Fitting a nanobody to the L18 ribosomal protein Heart Stopper

How do you cover an oily patch on a protein without stranding the polar groups around it? That is the problem at this site on Heart Stopper, an L18 ribosomal protein from flowering plants (Mesangiospermae). Aromatic rings sit among charged and amide side chains, which need new partners when a binder displaces their water.

Target sequence: MEPFTLDVFISKRFVSASVTHRVTCRQVAVAGTNSKDIKAVLRSRSDIPACLAIGRILAERGREGDVYTASYTRRERGKFEGKIRAVVQSLFDNGIDIKVYLD

Starting nanobody: EVQLVESGGGLVQPGGSLRLSCAASGFDFDISSMSWVRQAPGKGLEWVAVIRGGDDRTDYVDSVKGRFTISRDNAKKSLYLQMNSLRAEDTAVYYCARVEIDGRTGRLSFPVRGQGTLVTVSS

Co-folded model of the target and the binder:
Amino acid sequence: MEPFTLDVFISKRFVSASVTHRVTCRQVAVAGTNSKDIKAVLRSRSDIPACLAIGRILAERGREGDVYTASYTRRERGKFEGKIRAVVQSLFDNGIDIKVYLD
Amino acid sequence: EVQLVESGGGLVQPGGSLRLSCAASGFDFDISSMSWVRQAPGKGLEWVAVIRGGDDRTDYVDSVKGRFTISRDNAKKSLYLQMNSLRAEDTAVYYCARVEIDGRTGRLSFPVRGQGTLVTVSS
Repeated sequence: MEPFTLDVFISKRFVSASVTHRVTCRQVAVAGTNSKDIKAVLRSRSDIPACLAIGRILAERGREGDVYTASYTRRERGKFEGKIRAVVQSLFDNGIDIKVYLD
Repeated sequence: EVQLVESGGGLVQPGGSLRLSCAASGFDFDISSMSWVRQAPGKGLEWVAVIRGGDDRTDYVDSVKGRFTISRDNAKKSLYLQMNSLRAEDTAVYYCARVEIDGRTGRLSFPVRGQGTLVTVSS
């Protein structure tokens, strides 16, 4: 198991993603479309371009905290598609390896 | 229309070098992660190297580390593979590919590939 976990929260109104240390539960990095700086540069807060932007920003912040790998586990009722896949793709494209567990 | 066109393959002796090129069009190359994959005669596809879109970080399969170098030129929309110290087991068709996270498995996949370029390493 990777020492860091990725959590992604998607709604019709926002996208947020965070990287947390598994053992200490310390949040190392977070990016969300409701934050003031990200909100100011996005046209919409929950579309595919917003998901790509959140992935890029989270990757930058994660690397500042020395995170280069994290795990993502699909929630019981969630699907690994669309917006969540876009966040994970963007993290990969920007240098964070995400190990995806879809069980 | 997405296109990837590989070139630079040929016949080379063991220990020799080749440089493969790939011309890309029809998609946003600059932000896309790109990979070289290869298929030896009678074998399945093997991932060889990747270069990320956002930060140009690279990674390689262990068997080619130190011998192969992947690079890109975003102005020319081109991907390259410098292959040094070639061995007979490097004989394969080499494909340029865009890296995608597979929605079914969550693993890296290479659904968009060119026609390939043949590299033959033989005495």

The structures and binding outcomes described here are all computed rather than measured. Residues are numbered sequentially along each chain, without an antibody numbering scheme. The site spans a target helix carrying Arg85, Gln89, Phe92 and Asp93, with Phe80 in a nearby loop and Asp97 on a strand. Every mutation is in the binder, and each mutant is built on and compared with the baseline, the best design so far.

1. Should we worry that S33N might hurt binding? Result: Yes, binding is predicted to worsen sharply. Ser33, in the binder's CDR1 loop, rests against target Phe92 and hydrogen bonds to target Asp93. Asparagine can also hydrogen bond, but its larger amide may not fit here. The mutant cannot be placed reliably on the target, so that remains an inference.

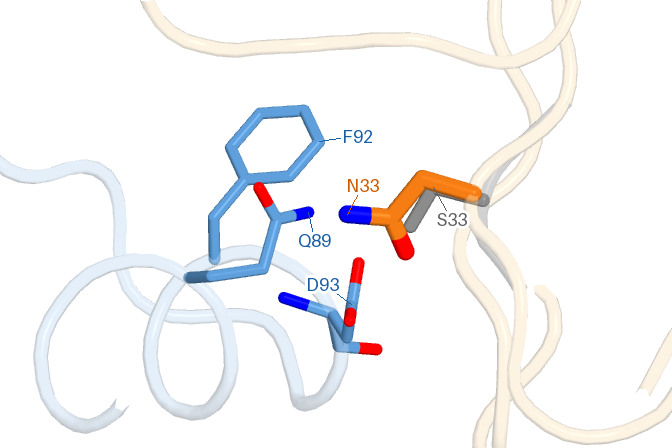
S33N laid onto the baseline's pose, with the old side chain in gray, the new one in orange and target Gln89, Phe92 and Asp93 in blue. Throughout, dashed lines are the polar contacts of just the one model drawn; only those that persist from model to model count as bonds in the text.

2. Claim: R52N binds better than the baseline. Agree or disagree? Result: Disagree; it is predicted to bind far worse. In CDR2, Arg52 lies against target Phe92, hydrogen bonds to its backbone and forms a salt bridge with target Asp97. Short, neutral asparagine cannot supply that bridge, and no dependable binding arrangement emerges.

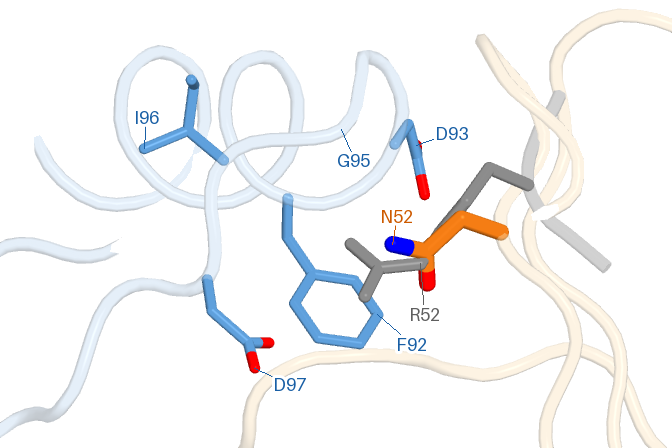
R52N beside target Phe92, Asp93 and Asp97.

3. Does R52P/G106N enhance binding? Result: No, it greatly reduces predicted binding. Proline lacks the charge and hydrogen bond donors of binder Arg52, while Gly106 in CDR3 only grazes target Phe80, Val100 and Leu102. Losing arginine is the likelier cause, but the mutant's placement is uncertain and the effects cannot be separated.

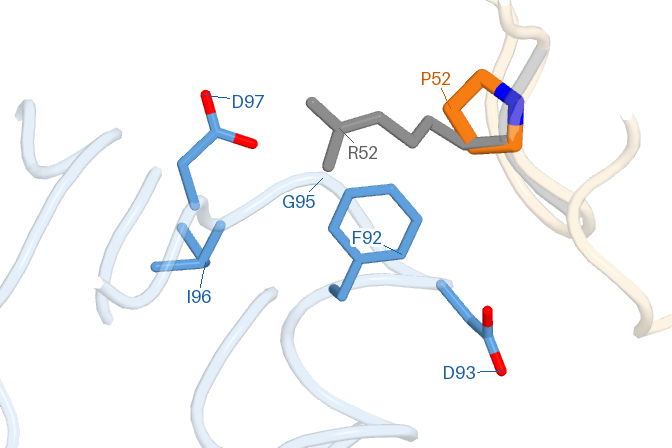
R52P laid onto the baseline's pose, near target Phe92 and Asp97.

4. Does I101Q give better affinity than the baseline? Result: No, much poorer predicted affinity. Ile101 in CDR3 nestles among target Phe80, Gln89 and Phe92, while its backbone hydrogen bonds to target Arg85 and Gln89. The mutant has no trustworthy pose, but a polar amide is plausibly a poor match for those aromatic rings.

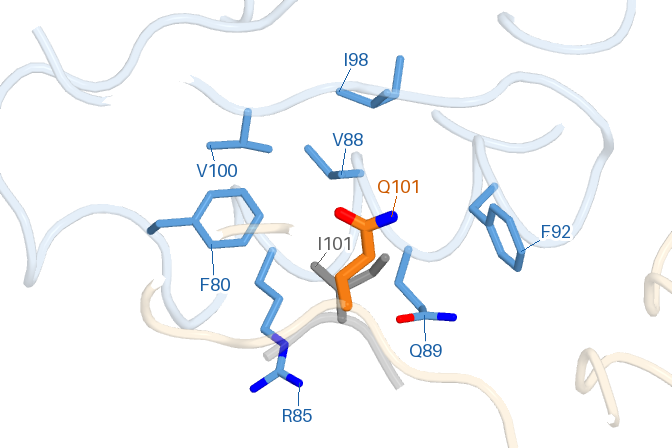
I101Q among target Phe80, Arg85, Val88, Gln89 and Phe92.

5. Is G54Q/G106A cause for concern? Result: Yes, binding is predicted to weaken. Gly54 in CDR2 hydrogen bonds to target Asp93, backbone to backbone. Glycine permits bends that other residues resist, so either mutation might distort its loop. With the mutant's position unresolved, neither can be singled out.

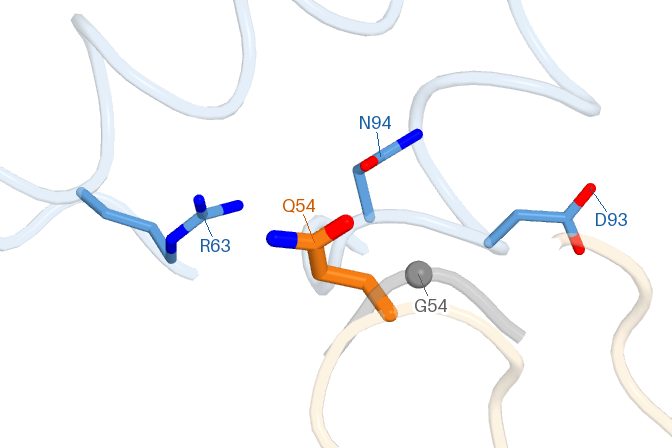
G54Q near target Arg63, Asp93 and Asn94.

6. Claim: R52S is a better binder than the baseline. Agree or disagree? Result: Disagree; computed binding is far worse. No reliable complex emerges, but serine's small hydroxyl group probably cannot replace an arginine that stretches from target Phe92 to Asp97.

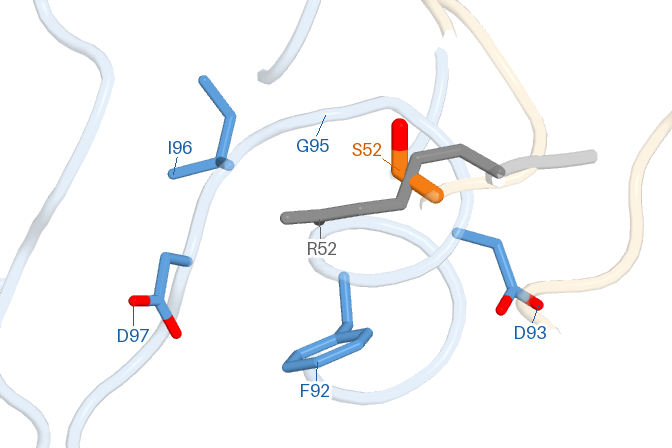
R52S with target Phe92, Gly95 and Asp97.

7. Does V99I enhance binding? Result: No, predicted binding is essentially unaltered. Either residue at this CDR3 position touches target Phe92 and hydrogen bonds through its backbone to target Gln89. Binder Ile101 gains contact with target Val88, without evident benefit. The starting design remains the baseline.

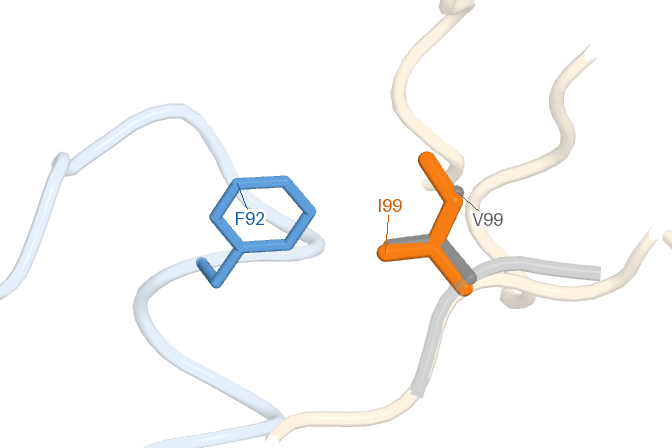
V99I next to target Phe92.

8. Does V50I give better affinity than the baseline? Result: Yes, better predicted affinity. Val50 in CDR2 hardly reaches target Phe92, whereas isoleucine, one carbon larger, settles against it. Binder Glu100 also gains a salt bridge with target Arg85, and binder Ile101 meets target Val88. Snugger packing and the new charge pair may both contribute. V50I joins the baseline.

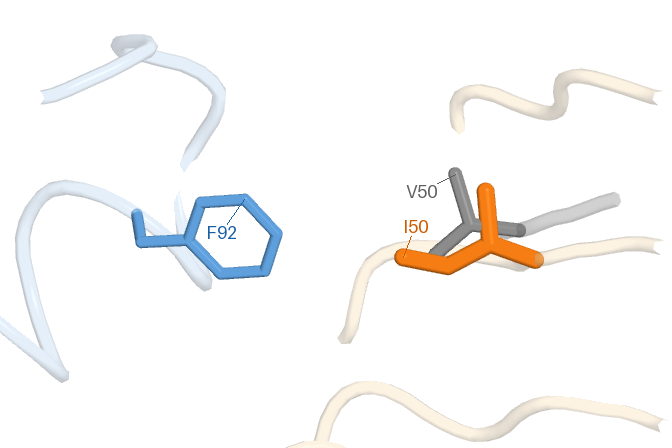
V50I next to target Phe92.

9. Should we worry about I101S? Result: Yes, binding is expected to fall steeply. Binder Ile101 now contacts target Phe80, Val88, Gln89 and Phe92. Small, polar serine would probably leave much of that largely oily surface uncovered, although the mutant's pose is too uncertain to show it.

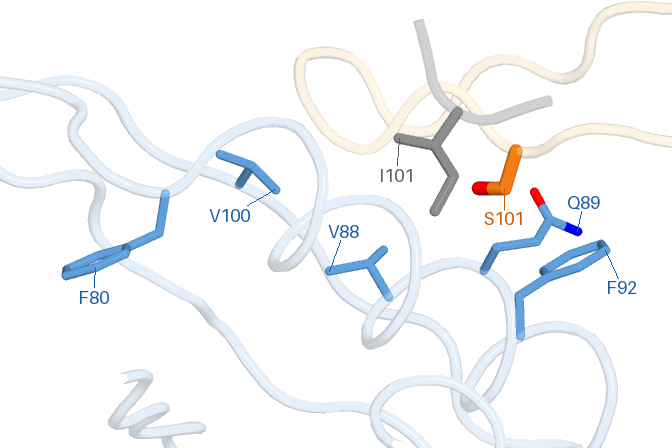
I101S among target Phe80, Val88, Gln89 and Phe92.

10. Claim: T105G/L108F binds better than the baseline. Agree or disagree? Result: Disagree; it is predicted to bind worse. In CDR3, Gly105 makes a backbone hydrogen bond to target Val100, which threonine only brushes, and Phe108 keeps leucine's contact with target Phe92. Binder Arg52 and Gly103 gain contacts with target Gly95 and Arg74, respectively. However, binder Ile50 loses its packing against target Phe92, and binder Gly53 loses its backbone hydrogen bond to target Asp93. Those CDR2 losses may outweigh the gains.

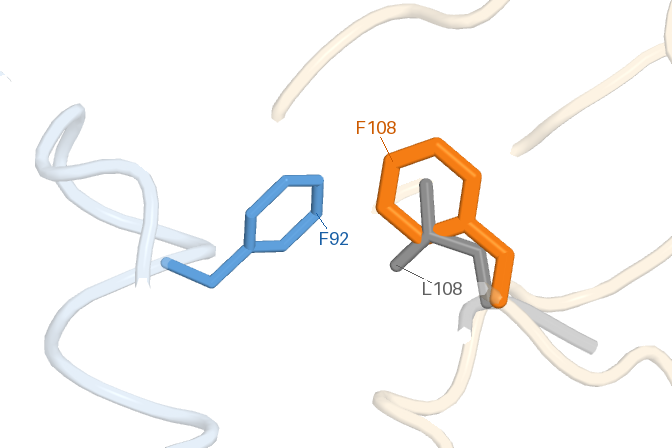
L108F beside target Phe92.

11. Does D55S enhance binding? Result: Yes, it enhances predicted binding. Asp55 in CDR2 only skims target Asp93, Asn94 and Gly95, while serine tucks against Asn94. Removing a negative charge near target Asp93 may also ease repulsion. The gain comes even though binder Ile50 loses its packing against target Phe92 and binder Glu100 its bridge to target Arg85. The baseline becomes V50I/D55S.

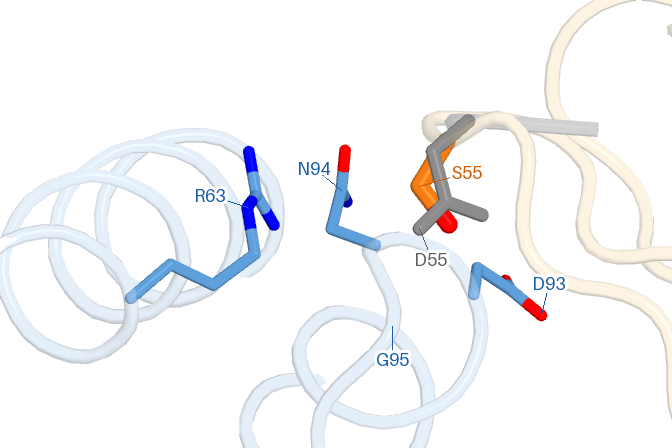
D55S near target Arg63, Asp93, Asn94 and Gly95.

12. Does I101S/R107G give better affinity than the baseline? Result: No, far poorer modelled affinity. Binder Ser101 holds on to target Gln89 but loses isoleucine's contacts with target Phe80 and Phe92 and the backbone hydrogen bond to Arg85. CDR3 position 107 makes no lasting target contact either way, so suspicion falls on I101S.

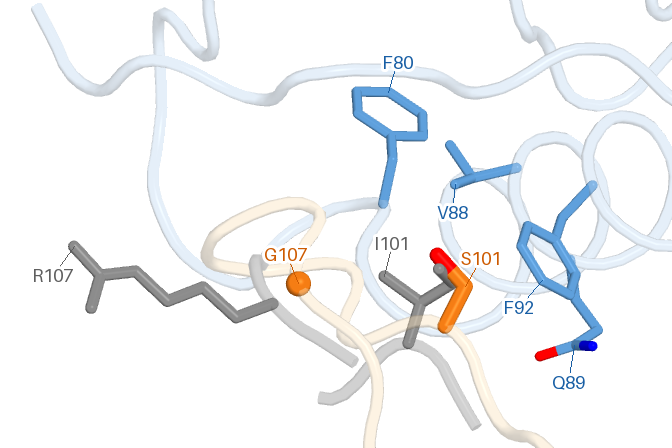
I101S/R107G with target Phe80, Val88, Gln89 and Phe92.

13. Is I101S alone a worry on this baseline? Result: Yes, binding is predicted to worsen greatly. Binder Ser101 keeps a backbone hydrogen bond to target Gln89 and touches Phe92, but loses target Phe80 and Arg85. A new backbone hydrogen bond from binder Arg104 to target Arg74 does not compensate. The large drop therefore needs no help from R107G.

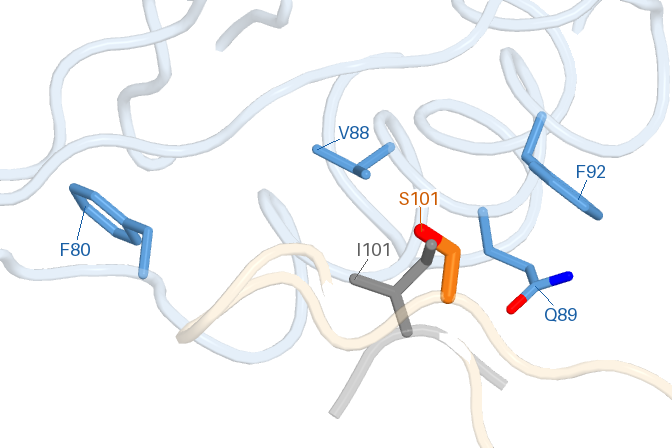
I101S with target Phe80, Val88, Gln89 and Phe92.

14. Claim: R52H is a better binder than the baseline. Agree or disagree? Result: Disagree; it is expected to bind far worse. Histidine preserves the packing and hydrogen bond with target Phe92 and adds contact with Gly95. Yet target Asp97 loses its salt bridges to both binder Arg52 and Arg57, and binder Ser55 slips off target Asn94. Arg57 now lies against target Tyr68 and Gly95, apparently a poor substitute for charge pairing.

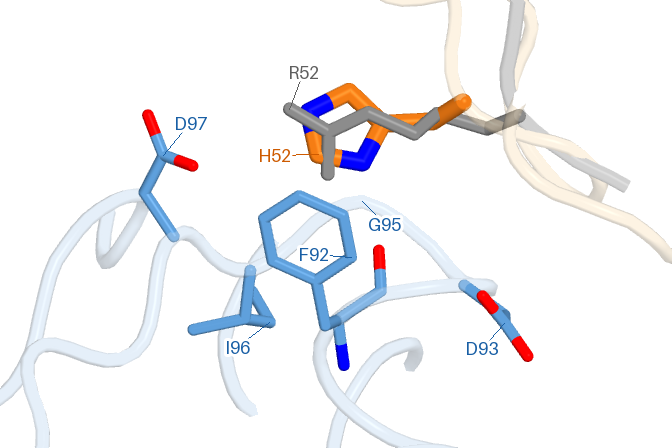
R52H beside target Phe92, Gly95 and Asp97.

15. Does L108W enhance binding? Result: No, computed binding is about the same. Tryptophan leans on target Phe92, as leucine does. Binder Arg57 gains contacts with target Tyr68 and Gly95, and binder Arg104 with target Arg74, but binder Ile101 loses target Phe80. These changes may cancel out, and the baseline keeps leucine.

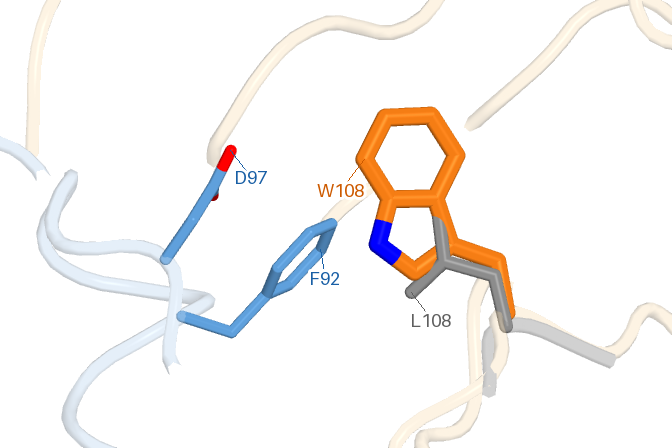
L108W near target Phe92 and Asp97.

16. Does R52G give better affinity than the baseline? Result: No, poorer predicted affinity. Glycine gives up arginine's contacts and merely grazes target Asp93, while binder Arg57 loses its bridge to target Asp97. Binder Ser33 gains a backbone hydrogen bond to target Asp93, and binder Glu100 pairs again with target Arg85, perhaps explaining why the loss is smaller than with histidine.

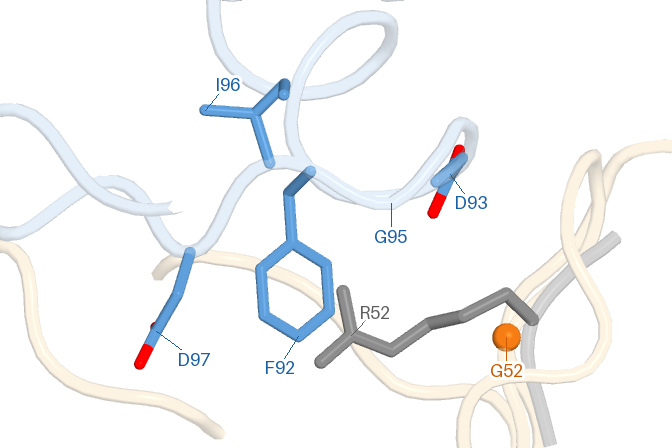
R52G beside target Phe92, Asp93 and Asp97.

17. Should we worry that G103S/L108R might hurt binding? Result: No, it is predicted to enhance it. Gly103 in CDR3 only brushes target Phe80, Arg85 and Leu102, whereas serine sits against target Glu81. Binder Arg108 gives up leucine's contact with target Phe92 and finds no steady partner. The serine contact may help, as may extra positive charge near an acidic surface, but neither mutation is tested alone. Both join the baseline.

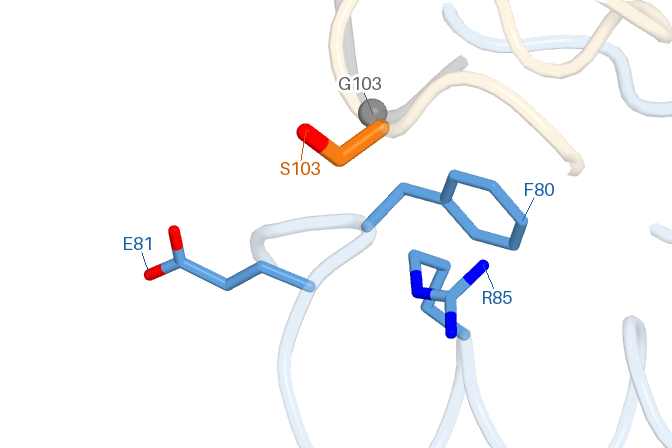
G103S near target Phe80, Glu81 and Arg85.

18. Claim: R52H improves on this new baseline. Agree or disagree? Result: Disagree; predicted binding is far worse. Histidine, mostly uncharged at neutral pH, again contacts target Phe92 and Gly95 without bridging to Asp97, and binder Ser55 loses target Asn94. Binder Arg108 now pairs with target Asp97, yet the loss remains large, suggesting that a charge supplied from elsewhere cannot replace Arg52.

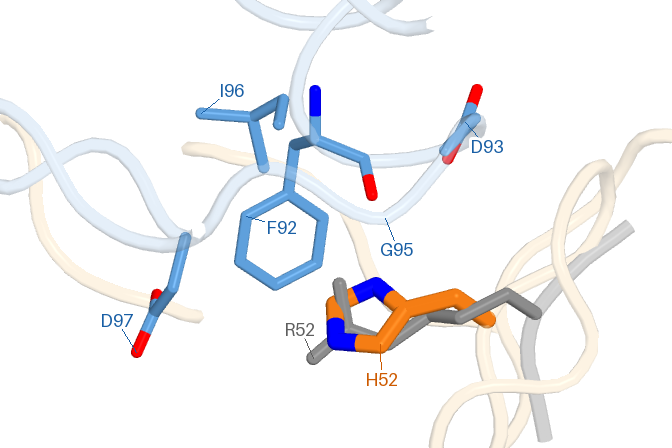
R52H with target Phe92, Gly95 and Asp97.

19. Does S55D enhance binding? Result: No, it reduces predicted binding. Restoring aspartate trades the close fit against target Asn94 for glancing contact with Asp93, Asn94 and Gly95. This mirrors mutant 11 and supports the idea that a small, neutral residue suits this spot. Serine stays.

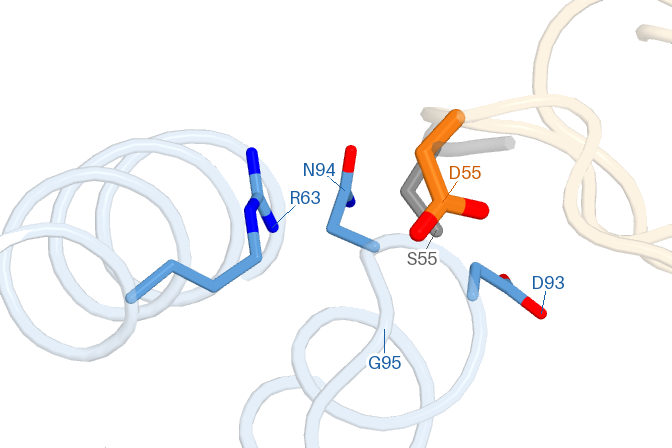
S55D near target Arg63, Asp93, Asn94 and Gly95.

The best design overall is V50I/D55S/G103S/L108R, which is predicted to bind far better than the starting nanobody. Its interface is modelled with confidence and includes binder Ile50 against target Phe92.

Final sequence: EVQLVESGGGLVQPGGSLRLSCAASGFDFDISSMSWVRQAPGKGLEWVAIIRGGSDRTDYVDSVKGRFTISRDNAKKSLYLQMNSLRAEDTAVYYCARVEIDSRTGRRSFPVRGQGTLVTVSS

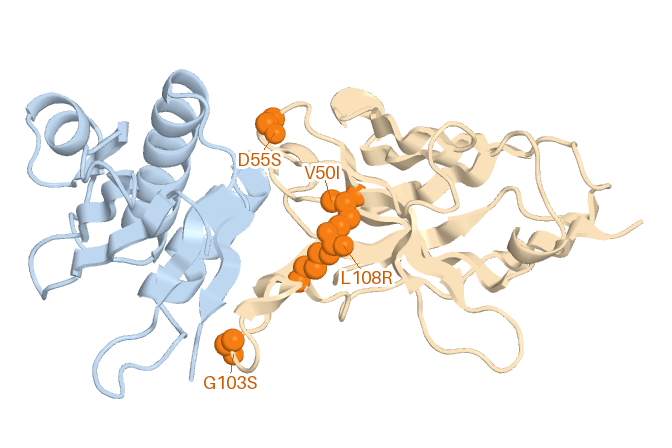
The final complex, with the target in pale blue, the binder in pale orange and the side chains that differ from the start as orange spheres.

So what does this target want? The predictions favor a binder that surrounds target Phe92 and satisfies the polar groups beside it. Binder Arg52 and Ile101 appear to carry the interface: a long, positive side chain that reaches target Asp97, and a branched, oily one that lies among target Phe80, Val88 and Phe92. Isoleucine is favored over valine at binder position 50, while either serves at 99.

Around that core, the predictions favor small binder residues: Ser33 and Ser55 beside target Asp93 and Asn94, with Gly53 and Gly54 supplying backbone hydrogen bonds. Binder Ser103 and Arg108 are supported only as a pair, and aromatic bulk at 108 shows no predicted benefit. The changes to avoid, on these predictions, are replacing Arg52, making position 101 polar, enlarging Ser33 to asparagine and putting aspartate at 55.